User: A methionine on this target, tRNA-specific adenosine deaminase 2 from Pancrustacea, lies against a cluster of phenylalanines from a 91-residue minibinder.

Target: MEKKEEFMEAAFEQAREALAAGEVPVGCVFVYRDKVIARGRNSVNETHNATRHAEMNCVDGTLVWCRERGEDHCAVFRNVSVYVTVEPCGMCADALGQLGVSDLVFGCSNDRFGGCGSVVDVPKLYGHQYAIEKGVRAGDAVHLLKEFYKGENPNAPTDKAKRKT

Starting binder: QSILKKIFIRFFKFFLLMIKIFIKKNGLDDDEEIKAVIKKLEDLIKKLEEDPSVKDTEELIDYEQDFSKLLAKLAKISPELKDEIFNRPFH

Predicted structure:
Amino acid sequence: MEKKEEFMEAAFEQAREALAAGEVPVGCVFVYRDKVIARGRNSVNETHNATRHAEMNCVDGTLVWCRERGEDHCAVFRNVSVYVTVEPCGMCADALGQLGVSDLVFGCSNDRFGGCGSVVDVPKLYGHQYAIEKGVRAGDAVHLLKEFYKGENPNAPTDKAKRKT
Amino acid sequence: QSILKKIFIRFFKFFLLMIKIFIKKNGLDDDEEIKAVIKKLEDLIKKLEEDPSVKDTEELIDYEQDFSKLLAKLAKISPELKDEIFNRPFH
């Protein structure tokens, strides 16, 4: 199995954990020197903290990883590759850019809040330089999102509006 | 000033901008309770900007929680805002 496929699968493992916890099923890993150094999933409702997106939990995990090893977090972030199952929102796209991550791999687009082209192109707006690869296992990511809306609330705004009309 | 502080200031500003756009699009911008909470969110961001003690995640957690508490107040005022903030994938 190629390393890239392994890392994306690790992100999907986190997304499935989010689904099981009743959260929007988004999973993320940060990769440094071919090792996953942080794993995170969406935990907004569970923590009562609107900032606890998968990517932000990985940022915190990376800072812990750095502190435990005496590593300079600025240097580590500049060499991090980010794997996330859904396009980062504008806020997370900006956070990754400020940290100076090397590259971003994501699954499906985020049509509501996507910050890497779908709603706004945050890297272009702020001149962030990380390379972007999109569409990696996008169908799997869409499948998890559909399961979440089907299982969480039969009145989910997007799906219910279509069904009712 | 720490990189996390800079990240969260812009994170909160962007989040607030998206909420303001939604408020205007849905005709909610004349509600005095909503305007008051928006003002408190702006004041919280300014307070974070001016706080020299914020260096790592521990000090930021209180700001994150205060920000989220104010978002919860918006959700109590408006079901549309509750849906947009908490039940849709801001991701």
């Amino acid at each position: 199995m190629e390393k890239k496929e392994e890392f994306m699968e690790a992100a999907f493992e986190q997304a499935r954990e989010a689904l099981a916890a009743g959260e929007v099923p988004v999973g993320c890993v940060f990769v440094y020197r071919d090792k996953v150094i942080a794993r995170g999933r969406n935990s907004v409702n569970e923590t009562h903290n609107a900032t606890r997106h998968a990517e932000m939990n990985c940022v915190d995990g990376t800072l812990v990883w750095c502190r435990e090893r005496g590593e300079d977090h600025c240097a580590v972030f500049r060499n991090v590759s980010v794997y996330v199952t859904v396009e980062p929102c504008g806020m997370c796209a900006d956070a990754l850019g400020q940290l100076g991550v090397s590259d971003l791999v994501f699954g499906c687009s985020n049509d509501r809040f996507g910050g890497c082209g779908s709603v706004v192109d945050v890297p272009k707006l702020y001149g962030h330089q990380y390379a972007i690869e999109k569409g990696v296992r996008a169908g799997d990511a869409v499948h998890l999102l559909k399961e979440f809306y089907k299982g969480e609330n039969p009145n989910a705004p997007t799906d219910k509006a279509k069904r009712k009309t | 000033q720490s990189i996390l502080k800079k990240i969260f200031i812009r994170f909160f500003k962007f989040f607030l901008l998206m909420i303001k756009i939604f408020i205007k699009k849905n005709g909610l911008d004349d509600d005095e309770e909503i305007k008051a909470v928006i003002k408190k969110l702006e004041d919280l961001i300014k307070k974070l900007e001016e706080d020299p003690s914020v260096k790592d995640t521990e000090e930021l957690i209180d700001y994150e929680q205060d920000f989220s508490k104010l978002l919860a107040k918006l959700a109590k005022i408006s079901p549309e805002l509750k849906d947009e903030i908490f039940n849709r994938p801001f991701h």

How do they meet?

Advisor: That methionine is the target's Met91. Binder helix 1 covers it, helix 3 makes polar contacts nearby, and helix 4 leads into a tail near target Val24. All structures and outcomes here come from computation, not experiment.

User: Binder Phe15 rests on target Ala50 and Met91, while the tail's Phe90 and His91 only graze the surface. What does Phe15→Tyr/Phe90→Met/His91→Gln do?

Advisor: Predicted binding is much stronger, and all three mutations carry forward. Tyr15 keeps the old contacts, and binder Met90 settles against target Met91 and Phe113. Binder Gln91 fits among target Val26, Asn42 and His53, hydrogen-bonding to Glu55 and the Ala54 backbone. Anchoring the tail plausibly helps, though no mutation is isolated.

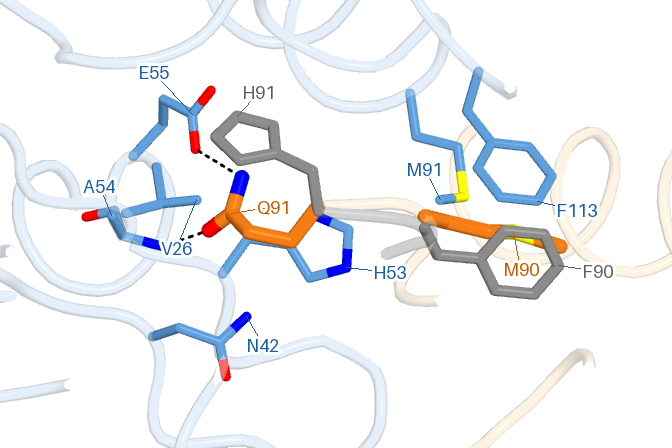
His91→Gln and Phe90→Met near target His53, Glu55 and Phe113, with old side chains gray, new ones orange and target residues blue. In every panel, a dashed line is a polar contact in that particular model; the text counts only contacts that most of the models share.

User: Pro79 in binder helix 4 has no lasting target contact. What about Pro79→Glu?

Advisor: It is predicted to bind worse than the best design so far. Glu79 finds no partner either, and binder Gln91 loses its packing against target Ala54. The local contacts don't explain this.

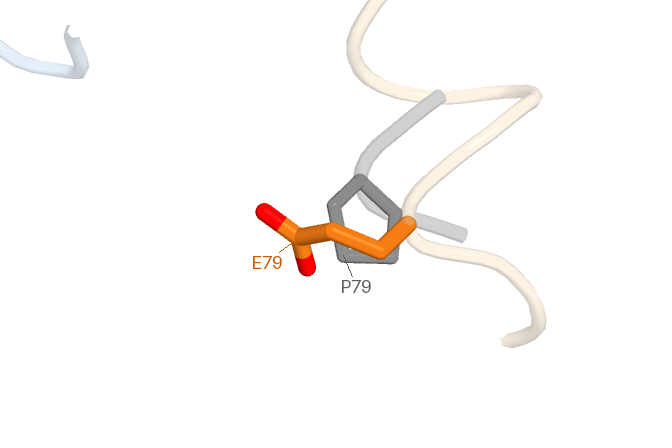
Pro79→Glu, with no target residue close enough to draw.

User: Binder Arg10 forms a salt bridge with target Asp94 and leans on Gln98 and Tyr126. And Arg10→Phe?

Advisor: Predicted binding is greatly reduced, and no reliable binding arrangement emerges. Phenylalanine cannot pair with the aspartate's negative charge, which is a likely cost.

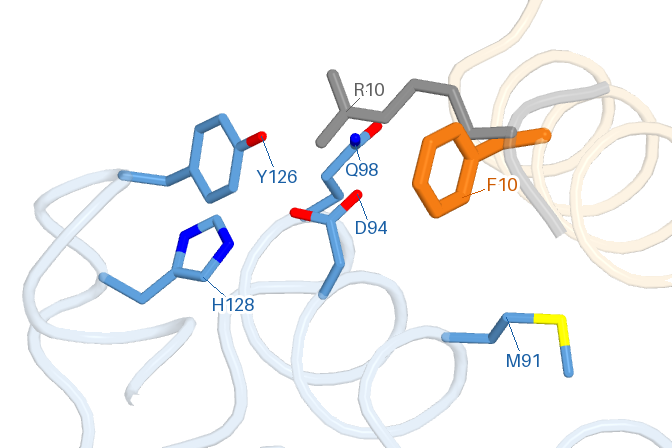
Arg10→Phe beside target Asp94, Gln98 and Tyr126.

User: Binder Glu64 hydrogen-bonds to target Asn49 and Thr51 and pairs with Arg52. Binder Glu84 brushes target Phe113, and binder Arg88 lies against the like-charged target Arg112. How does Glu64→Ile/Glu84→Lys/Arg88→Trp fare?

Advisor: This is expected to be a much weaker binder. Its placement is too uncertain to assign contacts. Isoleucine cannot replace the glutamate's polar bonds, and lysine may repel target Arg112, but the causes can't be separated.

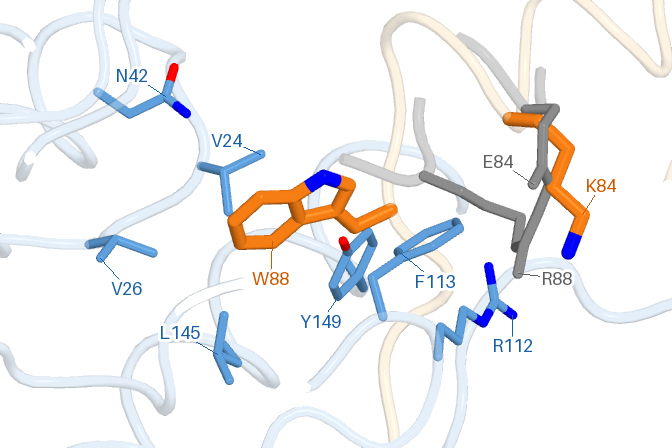
Arg88→Trp and Glu84→Lys laid onto the earlier design's pose, near target Arg112 and Phe113.

User: What about Lys6→Arg/Tyr15→Phe/Ser68→Ala? Binder Lys6 skims target Gln98, Tyr15 covers target Ala50 and Met91, and Ser68 hydrogen-bonds to that alanine's backbone.

Advisor: It is predicted to bind far worse. Arg6 gains a hydrogen bond to target Gln98 and Phe15 packs as before, but Ala68 merely touches target Asn49. Binder Gln91 also lets go of target Ala54. The lost backbone hydrogen bonds may outweigh the gain, although the missing tyrosine hydroxyl could matter too.

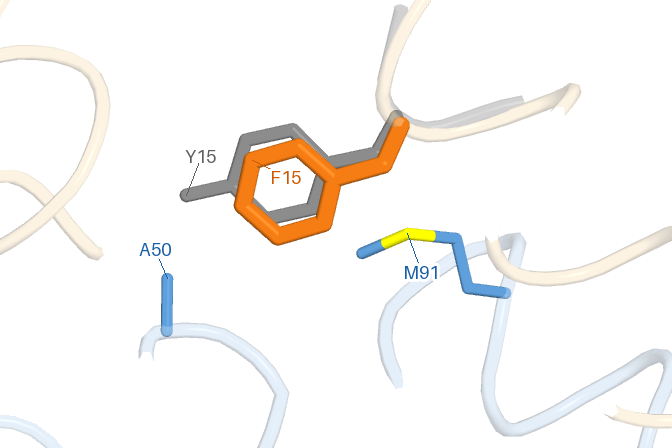
Tyr15→Phe against target Ala50 and Met91.

User: Met18 in binder helix 1 sits on target Phe113. What happens with Met18→Tyr?

Advisor: The mutation is predicted to improve binding, so it joins the best design so far. Tyr18 touches target Met91 as well as Phe113. A broad, rigid ring probably covers this hydrophobic patch better than a flexible methionine.

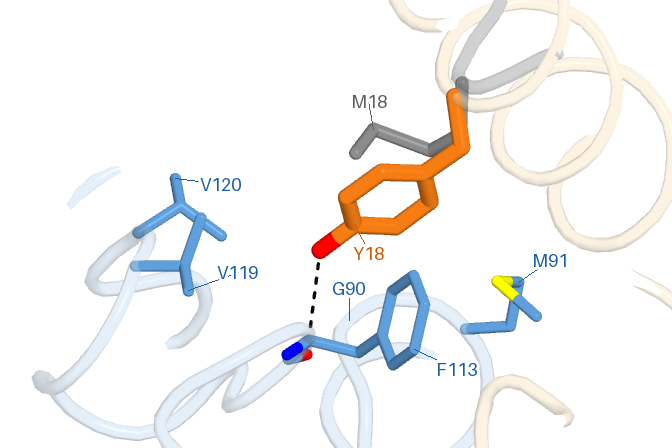
Met18→Tyr beside target Met91 and Phe113.

User: Binder Phe8 and Phe11 both contact target Thr51 and Met56, with Phe11 also reaching target Met91. Binder Phe86 grazes target Asn45. And Phe8→Tyr/Phe11→Val/Phe86→Asn?

Advisor: Predicted binding is much weaker. Tyr8 trades target Thr51 for a hydrogen bond to Arg52, Val11 keeps the same neighbours, and Asn86 stays peripheral. Binder Tyr15, Glu64 and Ser68 lose some packing. Valine may underfill the ring's space, though it is not tested alone.

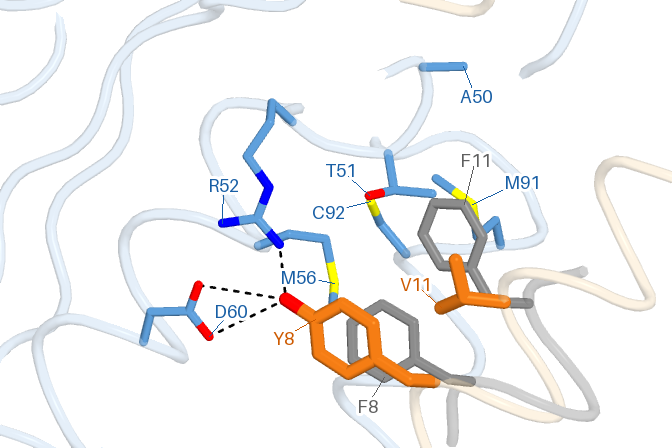
Phe11→Val and Phe8→Tyr near target Thr51, Arg52, Met56 and Met91.

User: What about Phe11→Tyr alone, where the ring meets target Thr51, Met56 and Met91?

Advisor: It is predicted to impair binding severely. Tyr11 keeps those contacts and hydrogen-bonds to the target's Thr51 backbone. Binder Ser68 and Met90 gain hydrogen bonds too, while Gln91 loses its bond to target Ala54. Burying a hydroxyl in this snug, largely nonpolar spot may cost more than the new bonds repay.

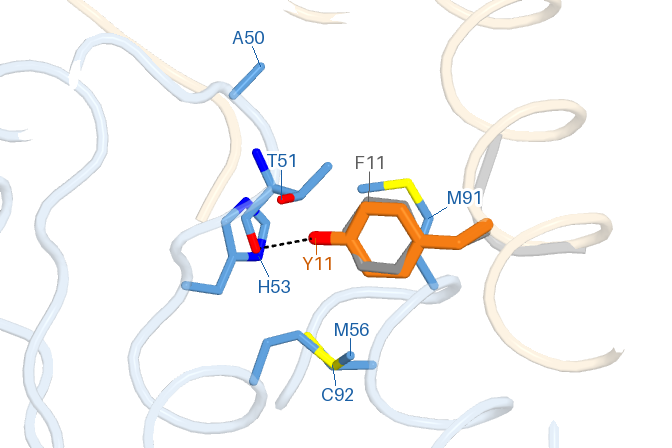
Phe11→Tyr among target Thr51, Met56 and Met91.

User: Binder Leu4 touches target Leu63, and Phe14, like Phe11, touches target Met91. How does Leu4→Ile/Phe11→Tyr/Phe14→Leu do?

Advisor: It is expected to be a far weaker binder. Ile4 stays on target Leu63, Leu14 meets target Met91 and Asp94, and Tyr11 packs without its backbone hydrogen bond. Phe11→Tyr alone gives a large drop, so it could account for this one, leaving the other mutations hard to judge.

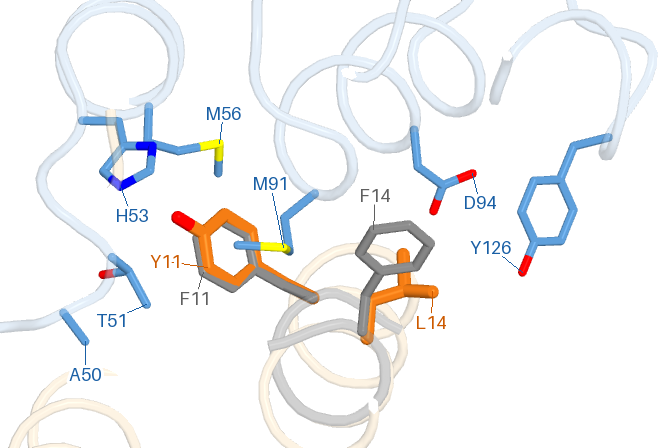
Phe11→Tyr and Phe14→Leu near target Met56, Met91 and Asp94.

User: And Phe14→Met/Leu71→Glu/Arg88→Gln? Binder Phe14 rests on target Met91, Leu71 just reaches target Ala50, and Arg88 lies along target Arg112.

Advisor: Predicted binding is sharply reduced. Met14 contacts target Gly90, Met91 and Val122, Glu71 remains marginal, and Gln88 moves to target Phe113. Binder Gln91 loses a hydrogen bond to target Asn42. Removing a ring or putting a charge in place of leucine might hurt, but the contacts identify no clear cause.

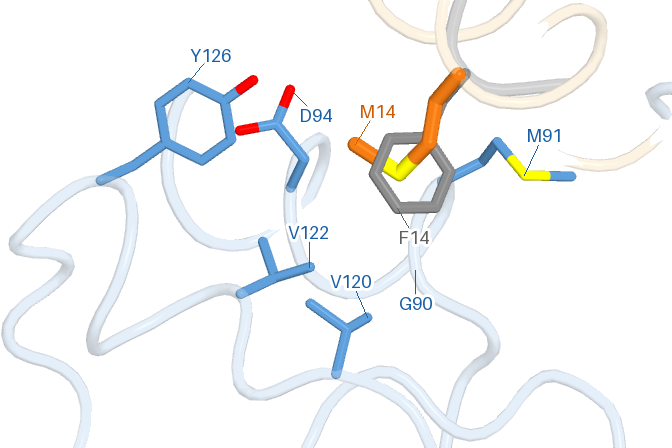
Phe14→Met beside target Gly90, Met91 and Val122.

User: What does Phe8→Tyr do by itself, where the ring lies on target Thr51 and Met56?

Advisor: This design is predicted to bind worse. Tyr8 keeps both contacts and hydrogen-bonds to target Arg52, but binder Phe12 and Glu64 lose packing on target Thr51, as does Ser68 on target Asn49. Accommodating the hydroxyl seems to loosen the surrounding fit.

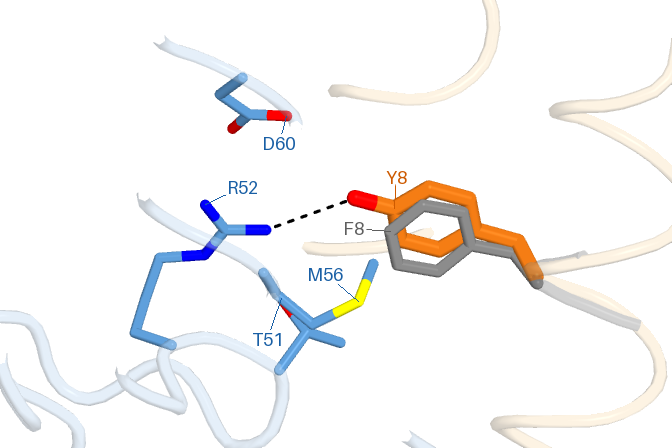
Phe8→Tyr near target Thr51, Arg52 and Met56.

User: Binder Leu4 contacts target Leu63, which Thr57 in binder helix 3 only brushes, and binder Ala72 has no stable partner. What about Leu4→Ile/Thr57→Arg/Ala72→Arg?

Advisor: Predicted binding is improved, making this the best design so far. Ile4 retains target Leu63. Arg57 lies against that leucine and forms a salt bridge with target Asp60, despite target Arg52 nearby. Arg72 hydrogen-bonds to the target's His48 backbone, and binder Met90 gains a backbone bond to target His53. The long arginines plausibly reach partners that short side chains miss, though the three mutations share the credit.

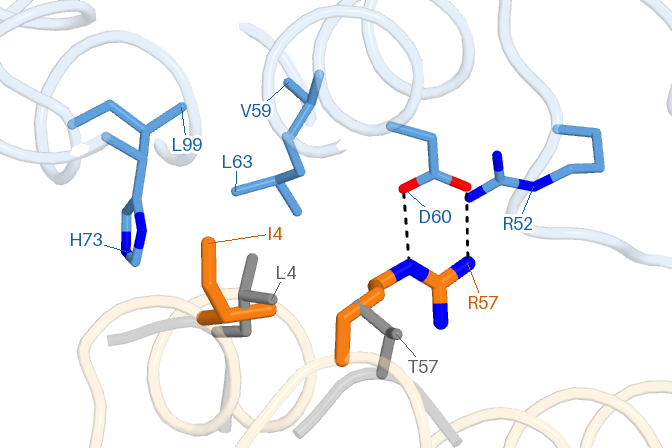
Thr57→Arg and Leu4→Ile near target Arg52, Asp60 and Leu63.

User: With those mutations in place, binder Phe11 still meets target Thr51, Met56 and Met91. How does Phe11→Tyr fare here?

Advisor: Predicted binding is weaker. The hydrogen bond to the target's Thr51 backbone returns, but binder Phe8 and Phe12 slip off that threonine, and Gln91 loses packing on target Asn42. This again suggests that the hydroxyl fits poorly.

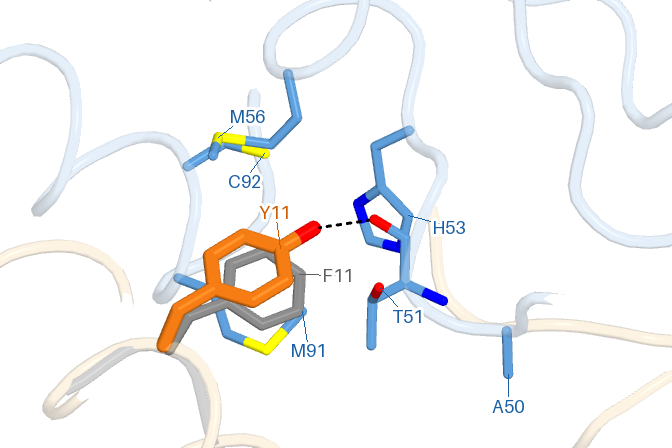
Phe11→Tyr beside target Thr51, His53, Met56 and Met91.

User: Binder Ile3 touches target Gln98, Phe8 covers target Thr51 and Met56, and Asn87 skims target Glu152. And Ile3→Leu/Phe8→Tyr/Asn87→Arg?

Advisor: Predicted binding is essentially unchanged, so these mutations are not kept. Leu3 adds target Leu99, Tyr8 bonds to target Arg52, and Arg87 makes only glancing contact. In the binder's tail, Pro89 gains packing while Arg88 and Met90 lose interactions. Gains may offset the cost seen for Tyr8 alone.

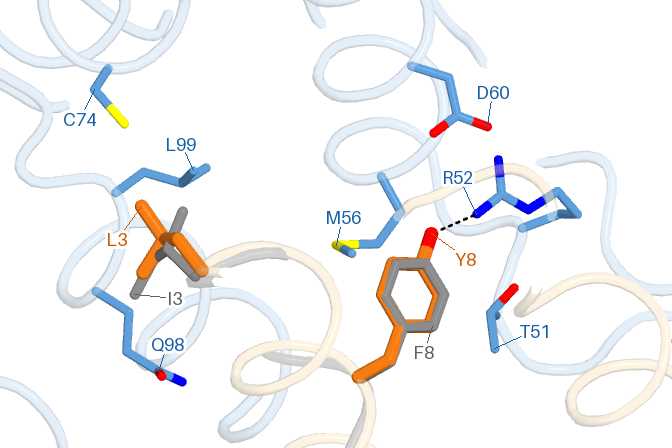
Phe8→Tyr and Ile3→Leu near target Arg52, Met56, Gln98 and Leu99.

User: What about Arg10→Phe/Arg88→Met/Gln91→His? Binder Arg10 pairs with target Asp94, Arg88 bonds through its backbone to target Arg112, and Gln91 bonds to target Asn42, Ala54, Glu55 and Asn110.

Advisor: The combination is predicted to impair binding. The binder shifts, with Phe10 against target Asp94 and Tyr126, Met88 on target Phe113, and His91 on target Leu145. The new packing probably fails to replace the salt bridge and the tail's hydrogen bonds.

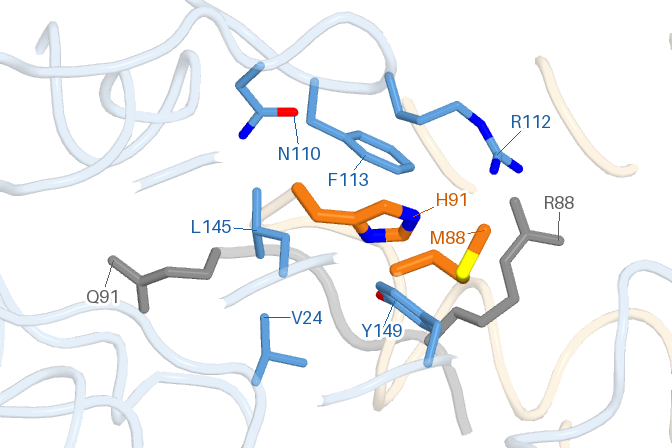
Gln91→His and Arg88→Met near target Arg112, Phe113 and Leu145, with the old binder laid onto the new pose.

User: Binder Arg10 and Arg57 pair with target Asp94 and Asp60, respectively, and Tyr18 rests on target Phe113. What does Arg10→Leu/Tyr18→Phe/Arg57→Tyr do?

Advisor: It is predicted to bind much worse, and it cannot be placed with confidence. Removing the positive partners of both aspartates is a plausible reason, though a contribution from Phe18 can't be excluded.

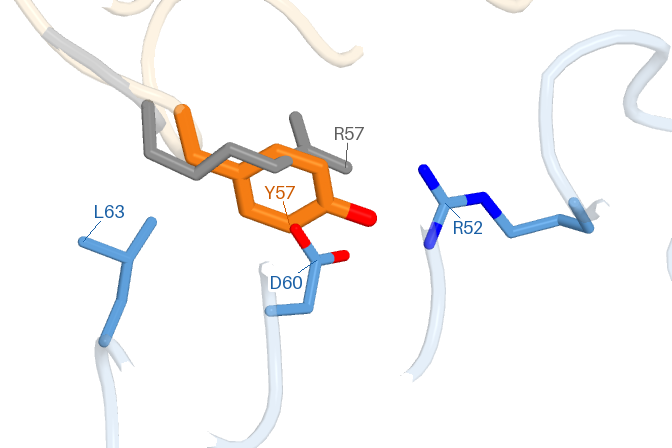
Arg57→Tyr laid onto the earlier design's pose, near target Arg52, Asp60 and Leu63.

User: Which design is best overall?

Advisor: The one carrying Leu4→Ile/Phe15→Tyr/Met18→Tyr/Thr57→Arg/Ala72→Arg/Phe90→Met/His91→Gln. It is expected to be a much stronger binder than the start, and its interface is modelled with confidence.

Final binder: QSIIKKIFIRFFKFYLLYIKIFIKKNGLDDDEEIKAVIKKLEDLIKKLEEDPSVKDREELIDYEQDFSKLLRKLAKISPELKDEIFNRPMQ

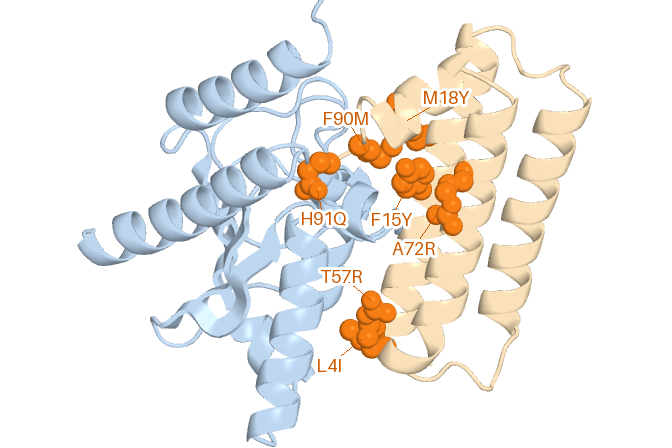
The whole final complex, with the target pale blue, the binder pale orange and side chains that differ from the start as orange spheres.

User: What does this target want from a binder?

Advisor: The predictions favor a hydrophobic face on binder helix 1: aliphatic side chains at 3, 4 and 7, phenylalanines at 8, 11 and 14, and tyrosines at 15 and 18, with the rings covering target Met56, Met91 and Phe113.

Around that face, they favor arginines at binder positions 10 and 57 for target Asp94 and Asp60, and binder Glu64, Ser68 and Arg72 bonding to the target loop from His48 to Arg52. In the binder's tail, they favor methionine at 90 for packing and glutamine at 91 for the polar pocket around target Glu55. Several of these preferences rest only on grouped mutations or modelled contacts.

They disfavor replacing those polar anchors with hydrophobic residues, putting glutamate at binder position 79, and adding a hydroxyl at 11 or, less consistently, at 8. An extra hydrogen bond is no assurance of stronger predicted binding when it disturbs the packing around it.